Client: The target is the IIB subunit of a PTS sugar transporter from Lachnospiraceae, and the binder is a nanobody, numbered sequentially along its chain.

Target sequence: MLKVMFVCVAGMSTSLLVEKVNEVAKGKGMEIDVFSRAETEARSDLNQADVILLGPQVRYLESSFREGISGMDIKLGVVDMVSYGRMDGAAVLKQIEELIK

Starting nanobody: EVQLVESGGGLVRAGGSLRLSCAASLRSPSLSISMMGWFRQDPGKEREFVAAIVWDSGDTSYPDSVKGRFTISKDNARNAVYLQMNNLKPEDTAVYYCAVEAFDSRREEFSLYWGQGTQVTVSS

The two are predicted to dock like this:
């Protein structure tokens, strides 16, 4: 089971995006579990994720997170702004697939 | 900036219904609504997600606790959302907050804005 942590400022789009990605993954029979964490909690839970995705609102944290996962087998990306604004679960799942290649 | 005005809260008996309304005022032409929704909060607890609607597609989302009882809808002309709450239970008692996520095309940023909240009380 691939664990994907979505790091965000808590809000309604966070909950919906996580739901959409998990739905698409389940429909394809993929073993992926997306869960969310607020920025303040994400750093204590790094070991629970294989992939970390930053929401657009916390994009400024990208370099800090890369330092924090240095030497760990964790992939890091930023959710595409258009995909986020449209809650496009399939597009975000494609981003995850590209990160783990 | 975005201003939100909620209305429709009140006291209702268990099994009853209420309809909440929320209108958004966008104060800049660079702002557009991406999503609107509702959260609720009990004293001393974190805000709980209740309903959301994606502005373009009309796609909706609800947690299991309200699925089948609550319905979110929108009015694009008024920049408004509504929450129809049916078969209300005492555990639905909370302050309900309207929320909007808006995109600012000048800054290329999403921002989350909150209303002041409206009290819903469900008596047994």
């Amino acid at each position: 089971m691939l664990k994907v942590m979505f790091v965000c400022v808590a809000g309604m789009s966070t909950s919906l995006l996580v739901e959409k990605v998990n739905e698409v993954a389940k429909g394809k029979g993929m073993e992926i579990d997306v869960f969310s964490r607020a920025e303040t909690e994400a750093r204590s839970d790094l070991n629970q994720a294989d992939v970390i995705l930053l929401g657009p609102q916390v994009r400024y944290l990208e370099s800090s997170f890369r330092e924090g996962i240095s030497g760990m087998d964790i992939k890091l990306g930023v959710v595409d702004m258009v995909s986020y604004g449209r809650m496009d679960g399939a597009a975000v799942l494609k981003q995850i697939e590209e990160l783990i290649k | 900036e975005v201003q939100l005005v909620e209305s429709g809260g009140g006291l209702v008996r268990a099994g009853g219904s209420l309809r909440l309304s929320c209108a958004a005022s966008l104060r800049s032409p660079s702002l557009s609504i991406s999503m609107m929704g509702w959260f609720r909060q009990d004293p001393g607890k974190e805000r709980e997600f209740v309903a959301a609607i994606v502005w373009d597609s009309g796609d909706t989302s609800y947690p299991d606790s309200v699925k089948g009882r609550f319905t979110i809808s929108k009015d694009n002309a008024r920049n408004a959302v509504y929450l129809q709450m049916n078969n209300l239970k005492p555990e639905d008692t909370a302050v309900y907050y309207c929320a909007v996520e808006a995109f600012d095309s000048r800054r290329e940023e999403f921002s989350l804005y909150w209303g002041q909240g409206t009290q819903v009380t469900v008596s047994s």

Which site are we discussing?

Consultant: A patch of helices and loops that includes target residues A10 to S13, S15, L16, E19, K20, P56, Q57, M81 and Y84 to M87. All structures and binding outcomes here are computed, with no experimental measurement behind them. The starting nanobody has no reliable modelled placement on the target.

Client: What does E101L+L112E, in CDR3, do?

Consultant: It is predicted to strengthen binding greatly, and becomes the running best. The nanobody now settles into a defined position. Its L101 rests against target S13 and Y84, while E112 lies against G11 and M12, hydrogen bonding to S13 and to the backbone of M12 and S13. Leucine plausibly suits the aromatic surface, and glutamate the exposed polar groups, but neither replacement can be credited alone.

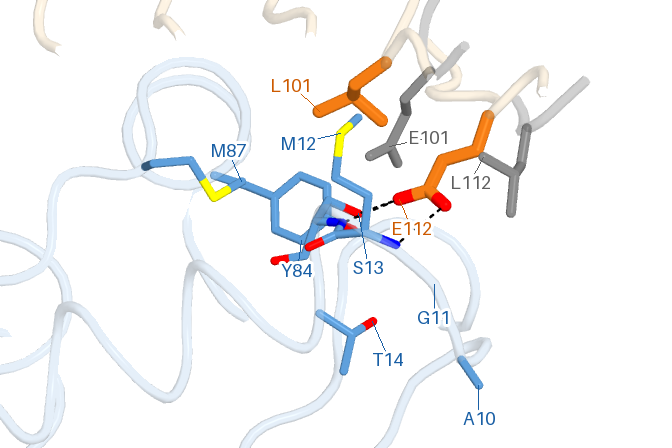
E101L+L112E beside target G11, M12, S13 and Y84, with old side chains gray, new ones orange and target residues blue. Only one of the repeated predictions is pictured each time, with dashes for its possible hydrogen bonds; some don't hold up in repeat predictions, and the text doesn't count them.

Client: With those kept, how about V54F in CDR2 and A99S in CDR3, as V54F+A99S?

Consultant: That design ranks far worse and cannot be placed reliably. In the running best, binder V54 sits against target R86 and M87, and A99 against M12. A bulky ring might crowd the former spot, or a hydroxyl might be unwelcome beside methionine; the pair leaves the cause open.

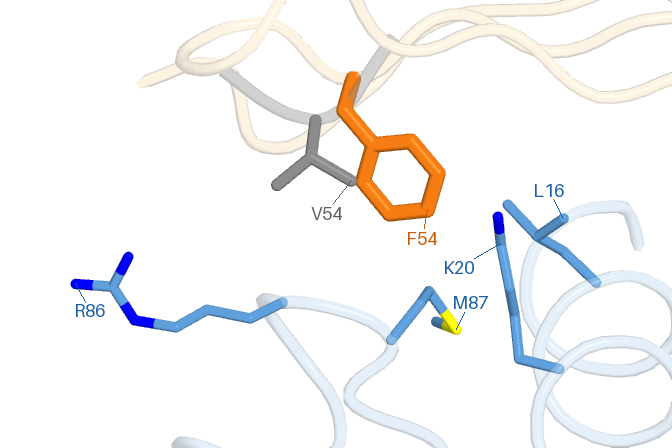
V54F with target L16, K20, R86 and M87.

Client: And F110I+E112Y, both in CDR3?

Consultant: Predicted binding is reduced. Binder F110 spans target P56, Q57, M81, Y84 and G85, and its backbone hydrogen bonds to Q57. Isoleucine retains only P56, M81 and Y84. Y112 preserves the glutamate's contacts and adds Q57. Elsewhere, binder F49 meets M12 and D59 forms a salt bridge with K20, while L101 leaves S13 and S61 loses its hydrogen bond to K20. The reduced coverage at 110 is a plausible cause, though this design does not isolate it.

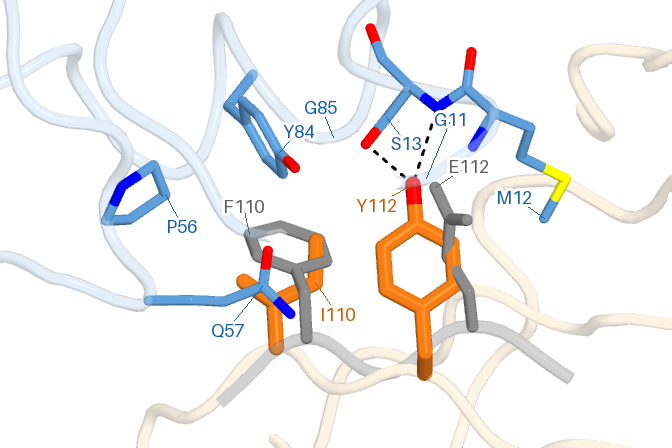
F110I+E112Y among target G11, M12, S13, P56, Q57, Y84 and G85.

Client: What about F103I, also in CDR3?

Consultant: Predicted binding is essentially unchanged, so F103 stays. The ring leans on target M81, which isoleucine only grazes, but binder E108 now reaches M81 and D56 reaches R86. Either those contacts compensate or the ring contributes little.

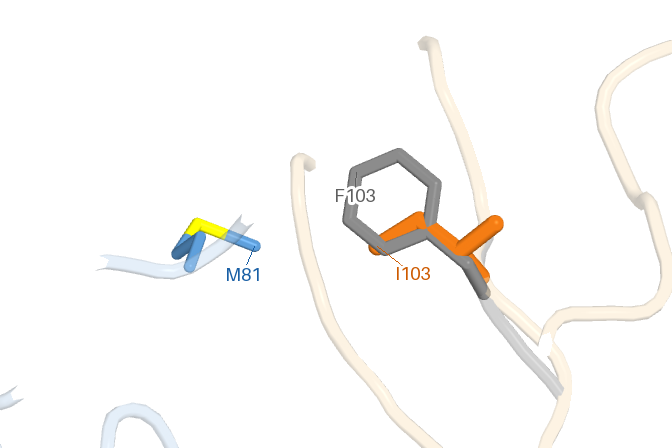
F103I next to target M81.

Client: How does E112Y fare alone?

Consultant: It ranks level with the running best and is not adopted. Tyrosine covers target G11 and M12 and makes the same hydrogen bonds at M12 and S13, suggesting that these bonds matter more than a negative charge. The shifts at binder F49, D59, S61 and L101 recur, and S34 gains a hydrogen bond to the target's G85 backbone. This points to F110I as the costly part of the earlier pair.

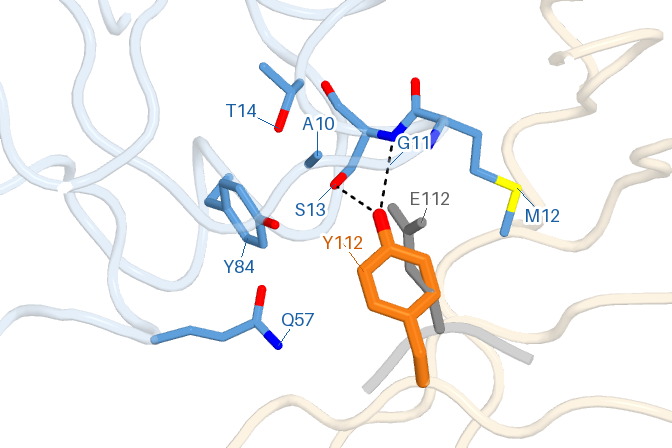
E112Y with target G11, M12, S13, Q57 and Y84.

Client: What happens with V54D in CDR2?

Consultant: The design is inferior by the score. Aspartate makes a salt bridge with target R86 but gives up valine's packing against R86 and M87. Binder L101 also comes away from S13 and Y84, S34 trades packing on G85 for a hydrogen bond to its backbone, and W114 reaches G11. The charge pair apparently cannot repay the lost nonpolar contact, perhaps because charged groups are costly to take out of water.

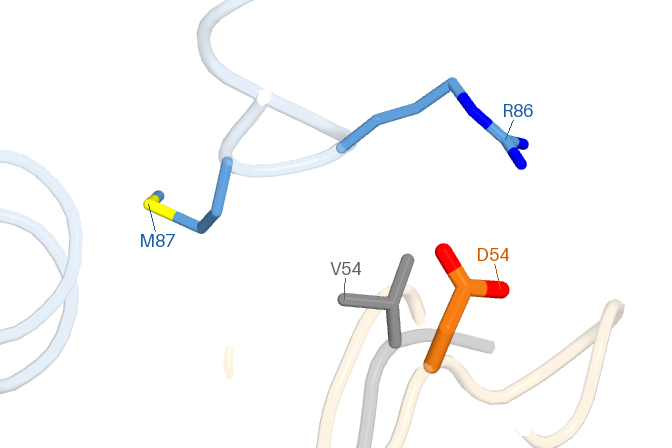
V54D beside target R86 and M87.

Client: And F110T in CDR3?

Consultant: It scores far below the running best, with no dependable binding arrangement. Threonine is short and partly polar, so it probably cannot replace a ring that stretches from target P56 and Q57 across to M81, Y84 and G85.

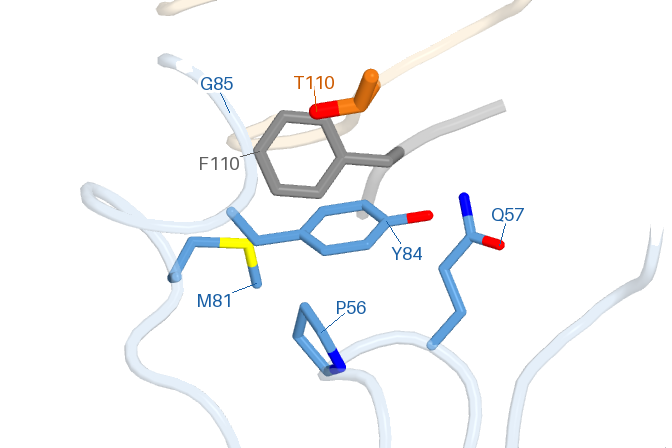
F110T with target P56, Q57, M81, Y84 and G85.

Client: What of G37Y+F110P, in CDR1 and CDR3?

Consultant: This is predicted to weaken binding greatly, and the placement becomes uncertain. Binder G37 only brushes target M12, but there may be no room for tyrosine there. Proline removes the aromatic ring at 110, restricts the loop and lacks a backbone NH. Either replacement could be responsible.

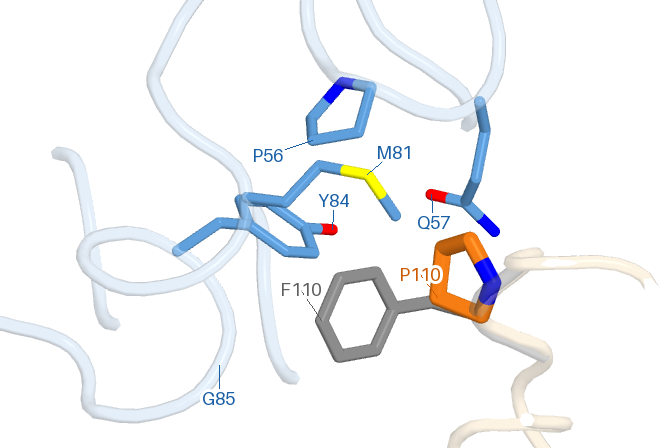
F110P overlaid on the earlier design's pose, with target P56, Q57, M81, Y84 and G85.

Client: How does F110V compare?

Consultant: It ranks far worse, again without a trustworthy position on the target. Valine resembles threonine in shape but has no hydroxyl, so polarity alone does not explain the threonine result. The surface around target Y84 seems to need a larger, flatter side chain.

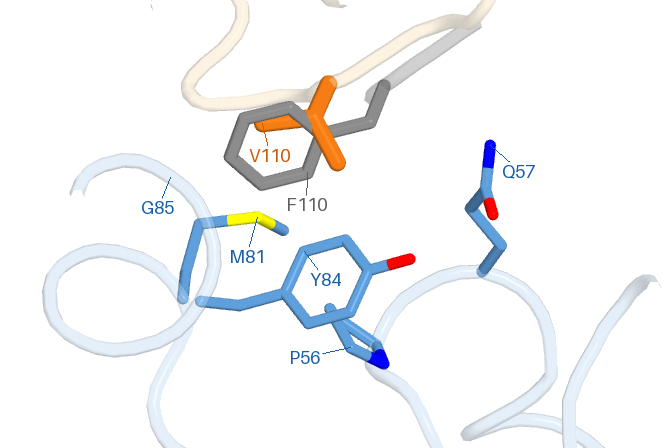
F110V amid target P56, Q57, M81, Y84 and G85.

Client: What does M35V in CDR1 do?

Consultant: Predicted binding is improved, making this the running best. The binder's methionine touches target M12, L16 and M87, whereas valine keeps M12 and M87 and lets go of L16. The contacts alone do not explain the gain. A compact side chain may fit more easily against these methionines, with less flexibility to lose on binding.

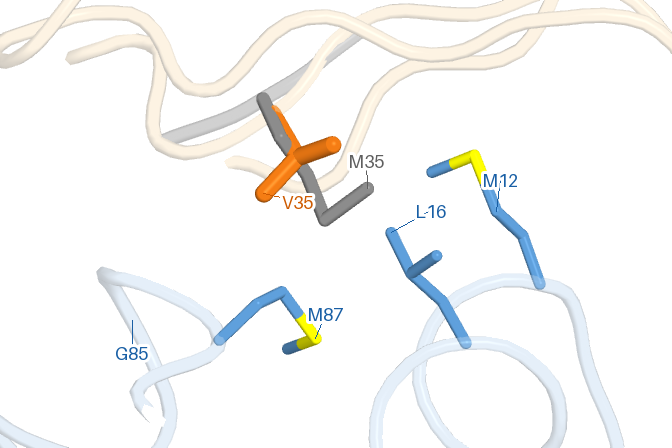
M35V with target M12, L16, G85 and M87.

Client: With V35 carried forward, what about T60Q in CDR2?

Consultant: The ranking hardly moves, and T60 stays. Both threonine and glutamine merely skim target K20, so the longer polar side chain appears to find no new partner.

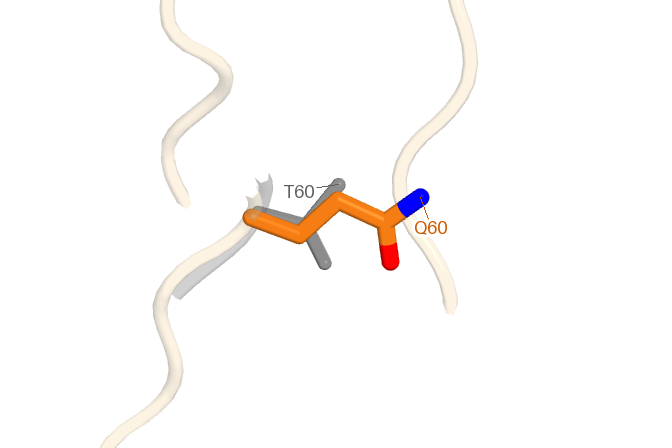
T60Q, with no target residue near enough to be drawn.

Client: And V100F in CDR3?

Consultant: It scores below the running best. Either side chain makes only glancing contact with target M12, so the interface offers no clear explanation. The added bulk might disturb the nanobody's own packing at the base of the loop.

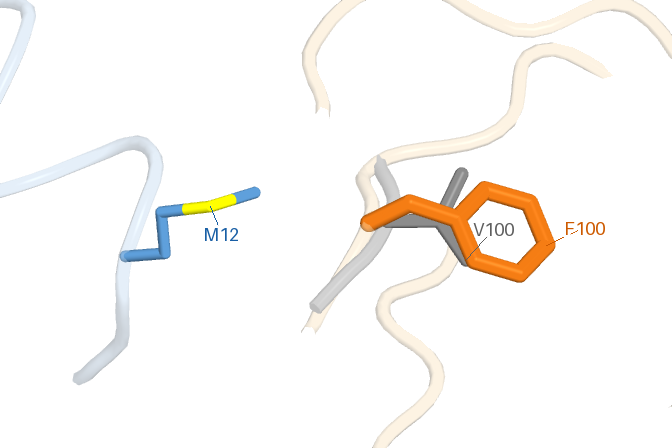
V100F near target M12.

Client: How about S34N in CDR1?

Consultant: Predicted binding is about the same, so S34 remains. Asparagine keeps serine's contact with target G85 and adds a hydrogen bond to its backbone. That bond may simply replace one to water, leaving little net benefit.

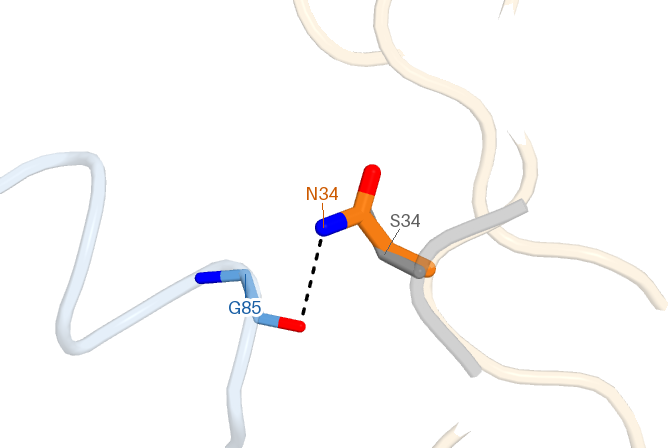
S34N beside target G85.

Client: What is the effect of D59N in CDR2?

Consultant: It ranks alongside the running best and is not kept. Binder D59 is only just in contact with target K20 at this stage, and asparagine has no persistent target contact. Removing the charge probably costs little because the interaction is already marginal.

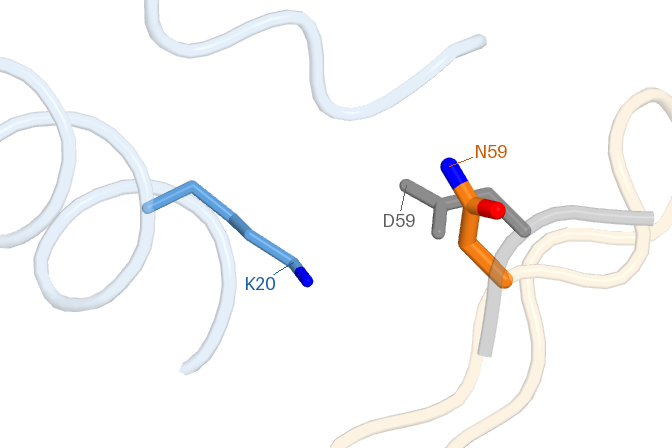
D59N with target K20.

Client: And F110I alone, in CDR3 of the design carrying V35?

Consultant: Predicted binding is sharply reduced. Isoleucine holds on to target M81 and Y84 but loses P56, Q57 and G85, along with the backbone hydrogen bond to Q57. Here the replacement is isolated, and it agrees with the threonine and valine results: even a sizeable hydrophobic side chain seems unable to match the ring's reach.

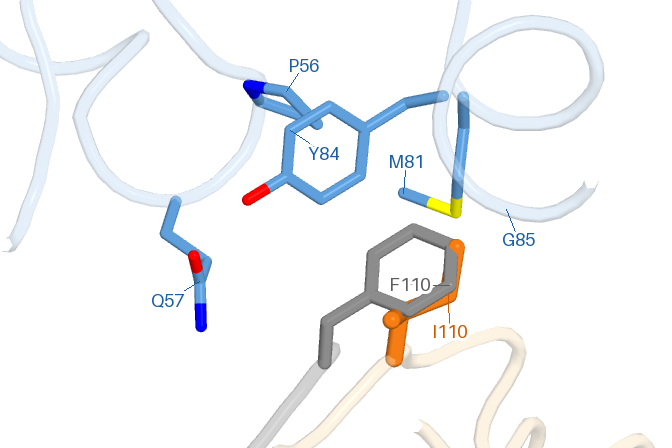
F110I with target P56, Q57, M81, Y84 and G85.

Client: What about S61G in CDR2?

Consultant: It is superior by the score and becomes the running best. The serine's hydrogen bond to target K20 disappears, and glycine only lightly contacts L16, E19 and K20. Meanwhile, binder framework residue F49 gains packing against M12, S15 and L16, and F110 loses P56. Removing the side chain may let this face of the nanobody settle closer to the target helix, outweighing the lost bond.

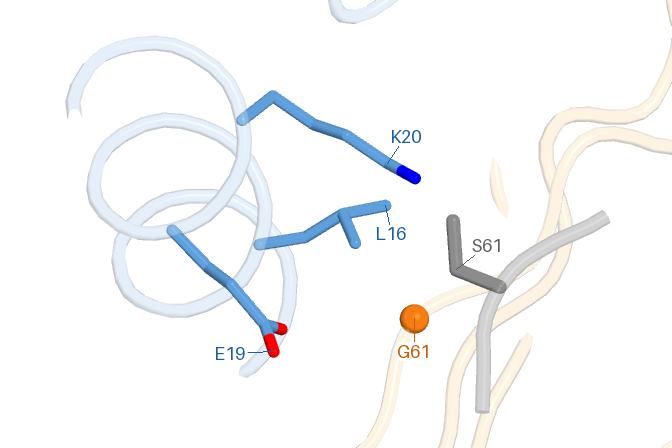
S61G beside target L16, E19 and K20.

Client: Which design is best overall?

Consultant: The one carrying M35V+S61G+E101L+L112E. It ranks far better than the start, although confidence in its predicted interface is only moderate.

Its sequence is: EVQLVESGGGLVRAGGSLRLSCAASLRSPSLSISVMGWFRQDPGKEREFVAAIVWDSGDTGYPDSVKGRFTISKDNARNAVYLQMNNLKPEDTAVYYCAVLAFDSRREEFSEYWGQGTQVTVSS

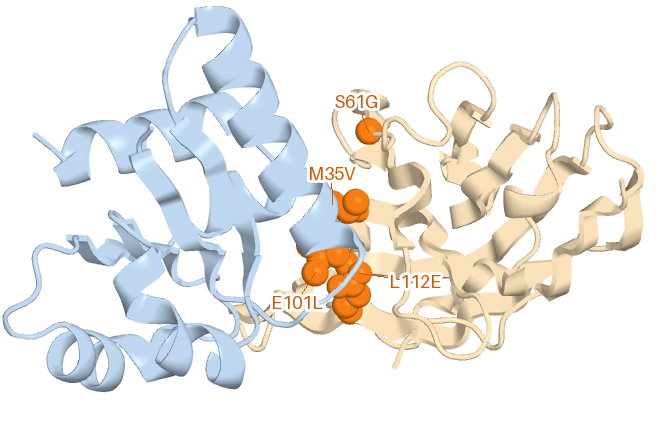
The whole final complex, with the target pale blue, the binder pale orange and side chains that differ from the start as orange spheres.

Client: So what does this target want from a binder?

Consultant: The predictions favor a broad aromatic side chain at binder position 110, where phenylalanine covers target Q57, M81, Y84 and G85 and its backbone bonds to Q57. They favor leucine at 101, against S13 and Y84, together with a side chain at 112 that can hydrogen bond at M12 and S13, for which glutamate and tyrosine both serve.

Around target M12, L16 and M87, the favored surface is nonpolar and mostly compact: binder V35, A52, V54 and A99, joined by F49. Glycine is preferred to serine at 61. Nearby, binder D59 and K67 form salt bridges with target K20 and E19 respectively, and the backbones of T60 and Y62 hydrogen bond to the same residues, though no replacement shows these links to be essential. Positions 34, 59, 60 and 103 tolerate the replacements tried.

The predictions argue against smaller, nonaromatic residues at 110, aspartate at 54 and phenylalanine at 100, as well as the pairs V54F+A99S and G37Y+F110P. Above all, they favor preserving well-fitted nonpolar packing over trading it for an extra polar contact.